# Substitutions in a nanobody designed against an archaeal thioredoxin-like protein

The target was the thioredoxin-like fold domain-containing protein from Candidatus Marsarchaeota G2 archaeon BE_D.

Target sequence: MVASNGAKLYYFGIPSGYEFRSLLDDIVDVSKNTTRLPEEVRAQIRGIGDPVHIKVFVTPTCPYCPRAVRTAHQFALENPNIRADMIEALEFPELAQQYNVMAVPKVVINESTEFEGALPENVFAESVVSALS

Starting nanobody (VHH), numbered sequentially along the chain: QVQLVESGGGLVQAGGSLRLSCAASGRSSRTYSMGWFRQAPGKERESVAAISSLGSYTHYADSVKGRFTISRDNSKNTVYLQMNSLKPEDTAVYYCAASRAYAGLYERYYKYWGQGTQVTVSS

The two are predicted to dock like this:
């Protein structure tokens, strides 16, 4: 799914269970062409000039996963250089195995930087910047 | 590649304080998320504290909350562990470790490790 402003928000698998709320919140952000990110985080994310690809592995029963997905999708809405994918790990088991997904949410940035858990928005943004050098 | 060098360890009496330092160096200007870990003789290594790359986010093991404070000075590429109200149970080799993303207390995500510094707390 691609927003009207060219933002690259993707869902791999059905956003069911807890992820249904993520879909609804994404629709609201896309329709308003804005996010609820703190201004300092928005400024930091908008300043990224390099390509960023964020993968967020989830399951429908993971109550903390929506926070990670929503943060990543909001980053993608704020900056066209950022692509953010929700990946439902049970529907894509080979992909989950490739990235050694042992717990969700698991986040992989640009194939090289990874973490587990639903980090606060500012810490997630710090990790994206750190992944770029 | 980052190289980490711990310092500030030593012998201290119970109730005392020590400040550990972890100086980071390498070919990149990258600022890492950092953690402190410790290993006592005959025990598994355990997490102590963690700090994000800009210092905005921290975690502490329950056993050290209120006594230990992690901080950083990015102008010096140095992370600190202020250890107050030390107990004999705090005796261990203390290691600093680095990760590109904030890893909290999850040891498995720390890719770069220092050689460790001994802290001995006498009763």
């Amino acid at each position: 799914m691609v927003a009207s402003n060219g933002a690259k928000l993707y869902y791999f698998g059905i956003p069911s269970g807890y992820e249904f709320r993520s879909l609804l919140d994404d629709i609201v952000d896309v329709s308003k062409n804005t996010t609820r990110l703190p201004e300092e985080v928005r400024a930091q994310i908008r300043g990224i000039g390099d390509p960023v690809h964020i993968k967020v592995f989830v399951t429908p029963t993971c109550p903390y996963c929506p926070r990670a997905v929503r943060t990543a999708h909001q980053f993608a809405l704020e900056n066209p250089n950022i692509r953010a994918d929700m990946i439902e790990a049970l529907e894509f088991p080979e992909l989950a195995q490739q990235y050694n997904v042992m717990a969700v949410p698991k986040v992989v940035i640009n194939e090289s930087t990874e973490f587990e858990g639903a980090l606060p928005e500012n810490v997630f943004a710090e990790s994206v910047v750190s992944a770029l050098s | 590649q980052v190289q980490l060098v711990e310092s500030g360890g030593g012998l201290v009496q119970a109730g005392g304080s020590l400040r550990l330092s972890c100086a980071a160096s390498g070919r990149s200007s990258r600022t890492y998320s950092m953690g402190w870990f410790r290993q006592a003789p005959g025990k598994e290594r355990e997490s102590v504290a963690a700090i994000s790359s800009l210092g905005s986010y921290t975690h502490y093991a329950d056993s050290v909350k209120g006594r230990f404070t992690i901080s950083r000075d990015n102008s010096k590429n140095t992370v600190y562990l202020q250890m107050n109200s030390l107990k004999p149970e705090d005796t261990a080799v203390y290691y600093c470790a680095a990760s590109r993303a904030y890893a909290g207390l999850y040891e498995r995500y720390y890719k770069y490790w220092g050689q460790g510094t001994q802290v001995t707390v006498s009763s």

All structures and substitution effects were inferred from computed models of the interface, not measured.

## 1. Y109F

Y109, in the binder's CDR3, lay against the target's strand residues E114 and E116 and hydrogen-bonded to E116. Replacing it with phenylalanine was predicted to impair binding, and the starting design remained the current lead.

The variant could not be placed reliably on the target. Phenylalanine keeps the ring and lacks only the hydroxyl, which suggests that a hydrogen-bond donor matters beside these acidic side chains.

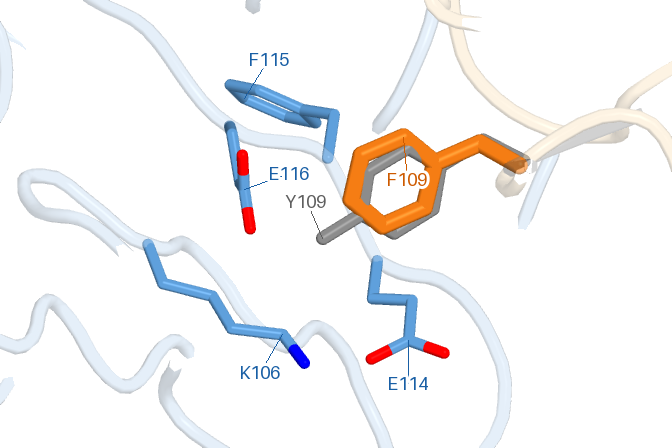
Y109F near target K106, E114, F115 and E116, with the old side chain in gray, the new one in orange and target residues in blue. The close-ups each come from a single predicted structure, whose polar contacts are dashed; only those that persist from model to model count as bonds in the text.

## 2. S28N

S28 in the binder's CDR1 only grazed S133, the target's C-terminal residue. With asparagine there, predicted binding was essentially unchanged, and the substitution was not kept.

N28 made no consistent contact with the target. The serine's marginal contact probably contributed little.

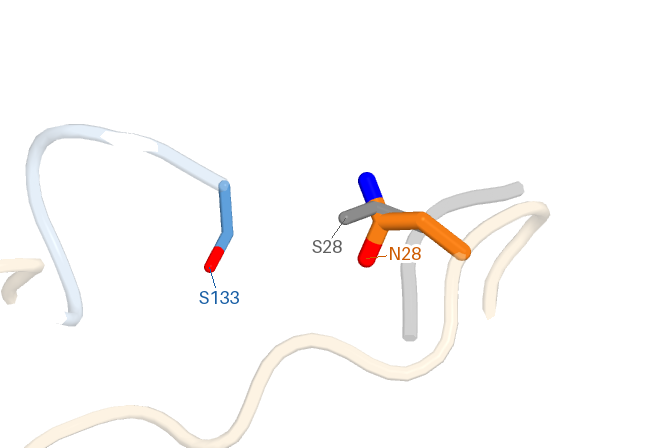
S28N beside target S133.

## 3. A101D

Aspartate replaced A101, a binder CDR3 residue that rested against F115 on a target strand. The substitution was predicted to be damaging and was discarded.

No dependable model of the complex emerged. A likely cause is the cost of burying a carboxylate against an aromatic ring, possibly compounded by repulsion from target E114.

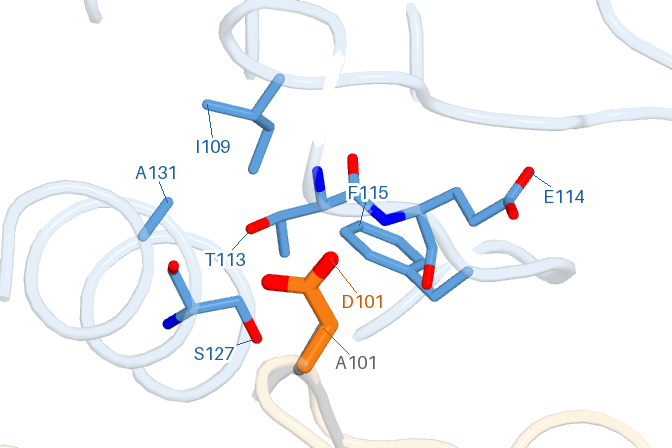
A101D laid onto the earlier design's pose, with target residues including T113, E114, F115 and S127.

## 4. T31I/A101P/Y102N

In the binder's CDR1, T31 had a backbone hydrogen bond to target S130. In CDR3, A101 met target F115, while Y102 packed against L119 and V123 and bonded through its backbone to S127. The triple variant was predicted to bind worse, so the current lead stood.

Its position on the target was uncertain, and no single substitution can be blamed. Asparagine may have left the hydrophobic L119 and V123 uncovered, and proline may have distorted the CDR3 backbone.

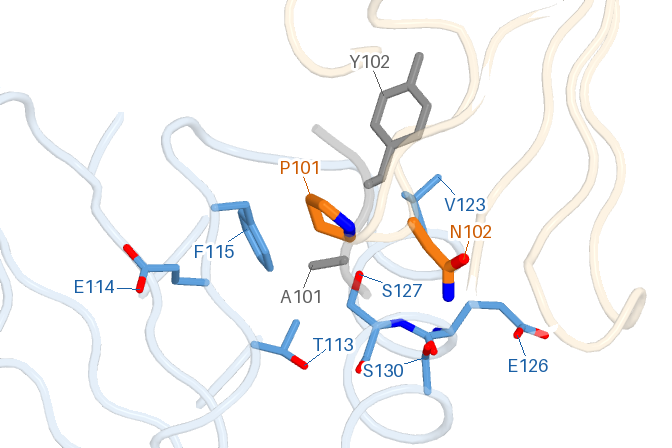
Y102N and A101P, with target residues including F115, V123, S127 and S130.

## 5. R100K

Binder R100, in CDR3, used its backbone to hydrogen-bond to S130 on the target's helix. Lysine in its place was predicted to boost binding, and this variant became the current lead.

K100 made only glancing contacts with target T113, S130 and S133, and binder L54 lost its backbone hydrogen bond to target E126. These contacts do not explain the gain. Lysine retains the positive charge with a smaller end group, which may be easier to accommodate near the target's C-terminus.

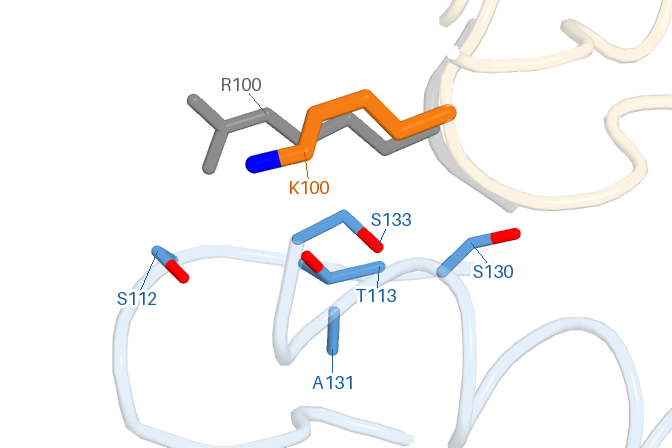
R100K, with target residues including T113, S130 and S133.

## 6. T31L

In the current lead, the binder's CDR1 residue T31 only brushed target S130. Predicted binding improved with leucine, and T31L was carried forward alongside R100K.

L31 formed a backbone hydrogen bond to S130, as T31 had in the starting design, while binder R30 stopped packing against target S133. Leucine's side chain cannot hydrogen-bond, so it probably helped indirectly, by settling the CDR1 backbone against the helix.

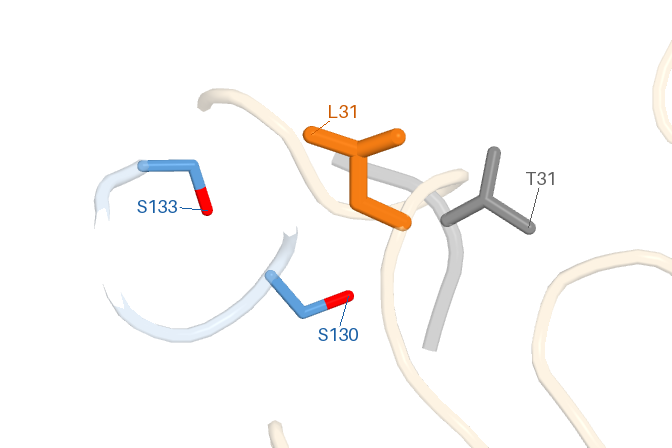
T31L near target S130 and S133.

## 7. S53A

S53, in the binder's CDR2, was in slight contact with the target's helix residues E126 and S130. Trimming it to alanine was predicted to diminish binding, and the current lead kept its serine.

A53 retained only a faint contact with E126. Binder L31 lost its backbone bond to target S130, while binder R30 bonded to the S130 backbone and packed against S133 again. In this background, the substitution may have shifted CDR1 into a less favorable arrangement.

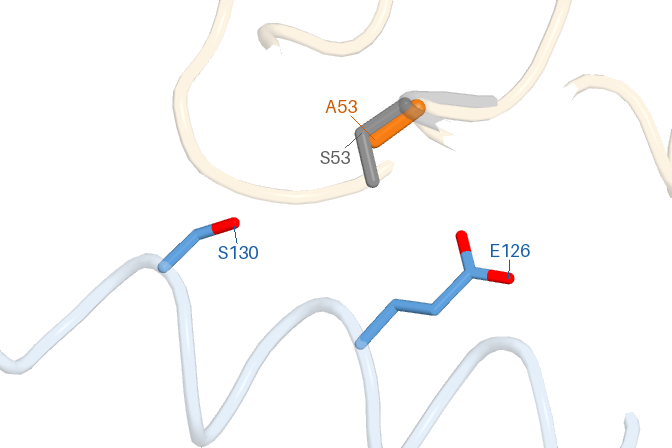
S53A near target E126 and S130.

## 8. S28N

S28N was tested on the current lead, where this binder CDR1 serine now packed against target S133. It was predicted to be tolerated, with no clear gain, and was not adopted.

N28 kept the packing against S133. Elsewhere, binder R108 lost both its contact with target M102 and its proximity to the like-charged K106. Neutral outcomes in two backgrounds suggest that this position discriminates little between the two polar side chains.

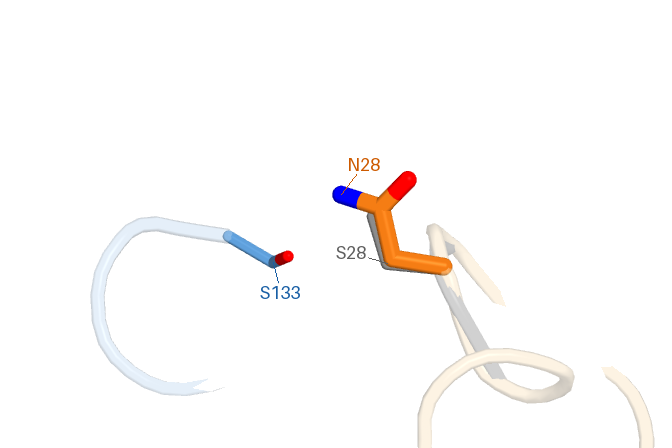
S28N with target S133.

## 9. R108S

R108 in the binder's CDR3 formed a salt bridge with target E116 and leaned on M102, although it also lay near the positive charge of K106. Serine was predicted to impair binding severely, and the arginine stayed.

The variant had no well-defined binding pose. Serine is short and uncharged, so it presumably gave up both the salt bridge and the packing. Those interactions appear to outweigh any repulsion from K106.

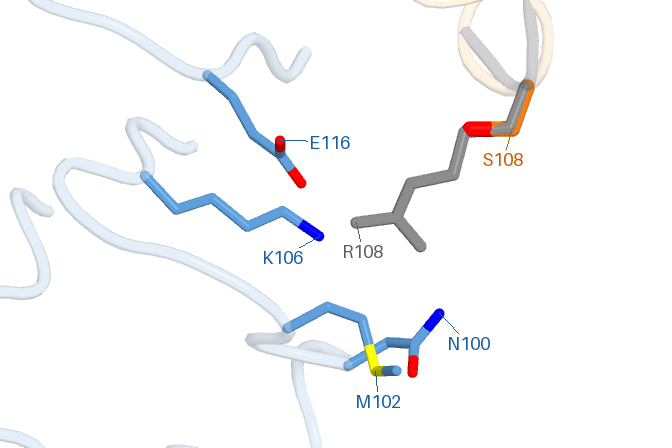
R108S laid onto the earlier design's pose, with target N100, M102, K106 and E116.

## 10. L54W/Y57G/Y106F

In the binder's CDR2, L54 lay against target E126 and Y57 covered P120 and V123. Y106, in CDR3, scarcely reached target E116. With all three substituted, predicted binding was sharply reduced, and the variant was dropped.

The complex was too uncertain for contacts to be assigned. Glycine removed the ring that had covered a hydrophobic patch, and tryptophan may have crowded the helix. Either is a plausible cause, but neither was separated from the other or from Y106F.

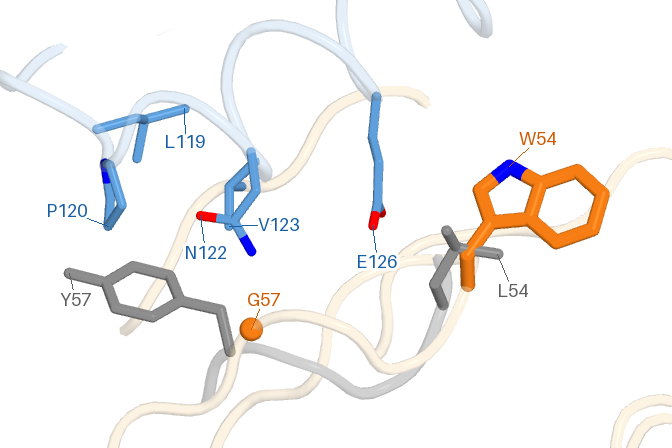
L54W and Y57G, with target L119, P120, N122, V123 and E126.

## 11. L54I/Y106T/R108L

This variant altered the binder's CDR2 residue L54, which packed against target E126, and two CDR3 residues. Y106 lightly contacted target E116, and R108 paired with E116 and rested on M102. The combination was predicted to bind worse and was not retained.

I54 still packed against E126 and T106 still skimmed E116, but L108 had no stable partner on the target. Loss of the arginine's interactions is the likeliest explanation, in line with R108S, although this variant did not isolate it.

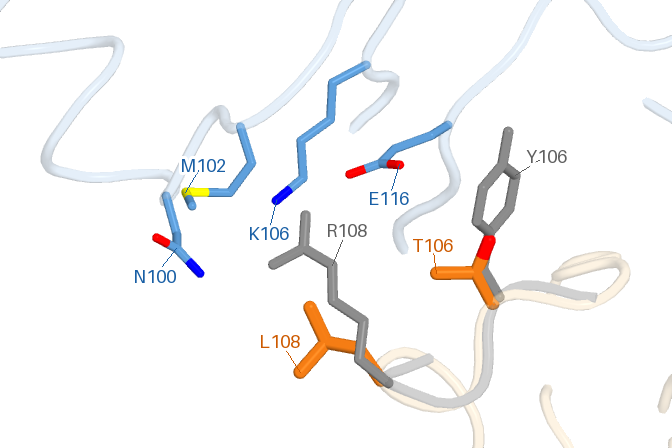
R108L and Y106T near target N100, M102, K106 and E116.

## 12. Y57F

The ring of binder Y57, in CDR2, sat on target P120 and V123, where a loop leads into the helix. Removing its hydroxyl was predicted to be damaging, so tyrosine was kept.

F57 covered the same residues. Binder S52 gained a hydrogen bond to target E126, while binder R108 and Y109 were no longer close to target K106. The local contacts do not account for the outcome; the hydroxyl may have affected solvation or the nanobody's orientation.

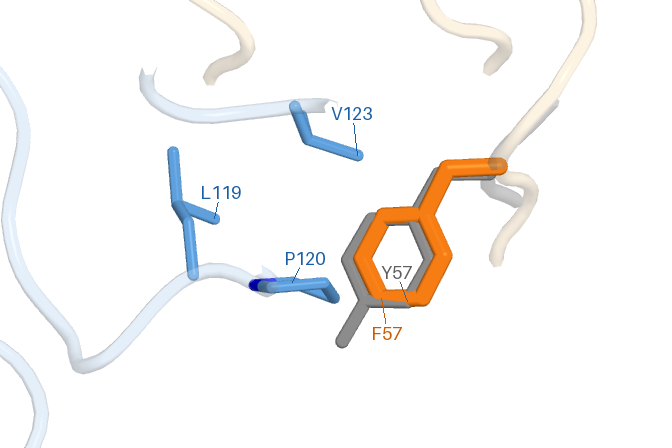
Y57F near target L119, P120 and V123.

## 13. L54A

Alanine replaced the binder's CDR2 residue L54, which had pressed against target E126. This was predicted to be advantageous, and L54A joined T31L and R100K in the current lead.

A54 made only slight contact with E126, and binder S56 lost its hydrogen bond to that residue, so added contacts were not the explanation. A bulky hydrophobic side chain is a poor neighbor for a carboxylate, and shortening it may have relieved crowding or left E126 better hydrated.

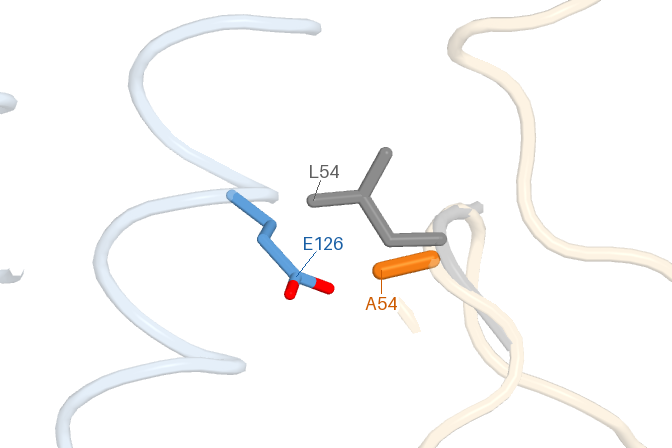
L54A beside target E126.

## 14. M34F

M34, in the binder's CDR1, had no persistent contact with the target. Phenylalanine there was predicted to diminish binding greatly, and the current lead was unchanged.

No reliable pose was obtained, so contacts offer no explanation. This position usually points into the nanobody's core, and a rigid ring may have disturbed the support for the binding loops in this particular sequence.

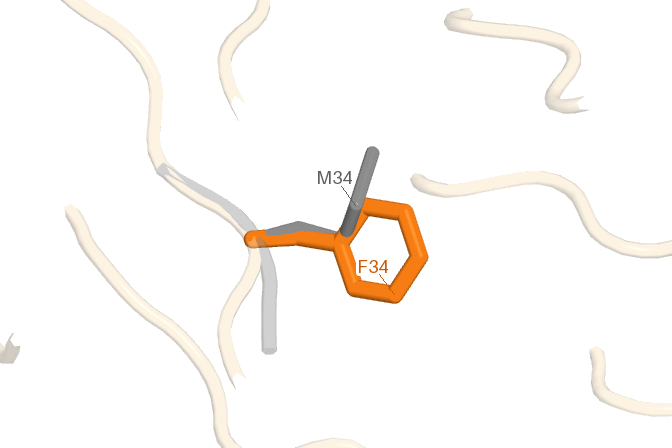
M34F laid onto the earlier design's pose, with no target residue close enough to be drawn.

## 15. M34F/S53A/Y106I

In the current lead, M34 in CDR1 made no regular target contact, S53 in CDR2 hydrogen-bonded to target E126, and Y106 in CDR3 just reached target E116. Together, the three substitutions were predicted to improve binding, and all were carried forward.

F34 stayed out of the interface, and I106 remained at the fringe of E116. A53 packed against E126, and the backbones of both A53 and A54 now hydrogen-bonded to it. Adjacent alanines may have let CDR2 present its backbone amides to the carboxylate, an arrangement not seen when A53 sat beside L54.

M34F and S53A had each been predicted to be damaging alone, so their effects appear to depend on the surrounding sequence. Y106I was never tested alone, and the gain cannot be assigned to any one substitution.

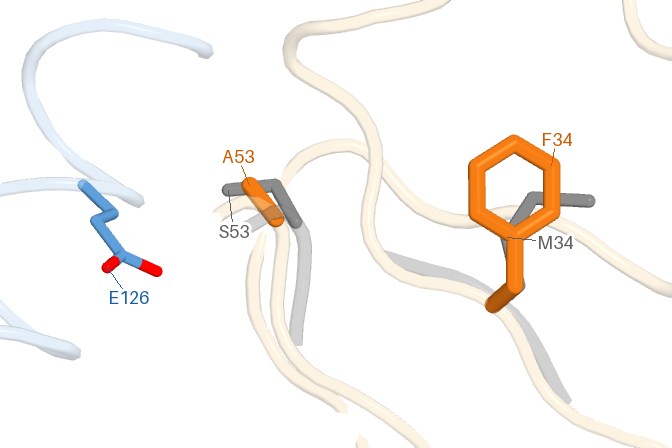
S53A and M34F, with target E126.

## The final design

The best design was variant 15, which differed from the start by T31L/M34F/S53A/L54A/R100K/Y106I. It was predicted to bind far better than the starting nanobody, and its interface was modelled with moderate confidence.

Final sequence: QVQLVESGGGLVQAGGSLRLSCAASGRSSRLYSFGWFRQAPGKERESVAAISAAGSYTHYADSVKGRFTISRDNSKNTVYLQMNSLKPEDTAVYYCAASKAYAGLIERYYKYWGQGTQVTVSS

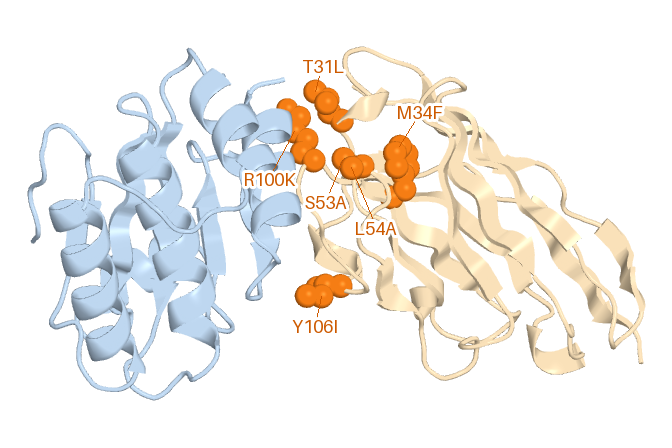
The whole final complex, with the target in pale blue, the binder in pale orange and the side chains that differ from the start as orange spheres.

## What this target wants from a binder

Along the target strand carrying E114 and E116, the predictions favored a positive charge and a hydrogen-bond donor, supplied by binder R108 and Y109. The target's hydrophobic residues were met by a small nonpolar side chain and by aromatic rings: binder A101 on F115, Y102 on L119 and V123, and Y57 on P120 and V123. Evidence for Y102 was weaker, since it was never changed alone.

Along the target helix, the favored designs relied largely on backbone hydrogen bonds. In the final model these ran from binder A53 and A54 to E126, from Y102 to S127, and from L31 and K100 to S130, with a further hydrogen bond from S56 to N122. Single substitutions supported leucine at binder position 31, alanine at 54 and lysine at 100, while position 28 accepted serine or asparagine.

The predictions argued against replacing binder R108 with a shorter neutral residue, removing the hydroxyl from Y57 or Y109, placing an acid at 101 and, more tentatively, adding bulk at 54. F34 and A53 were favored only in combination, in a design that also carried A54 and I106.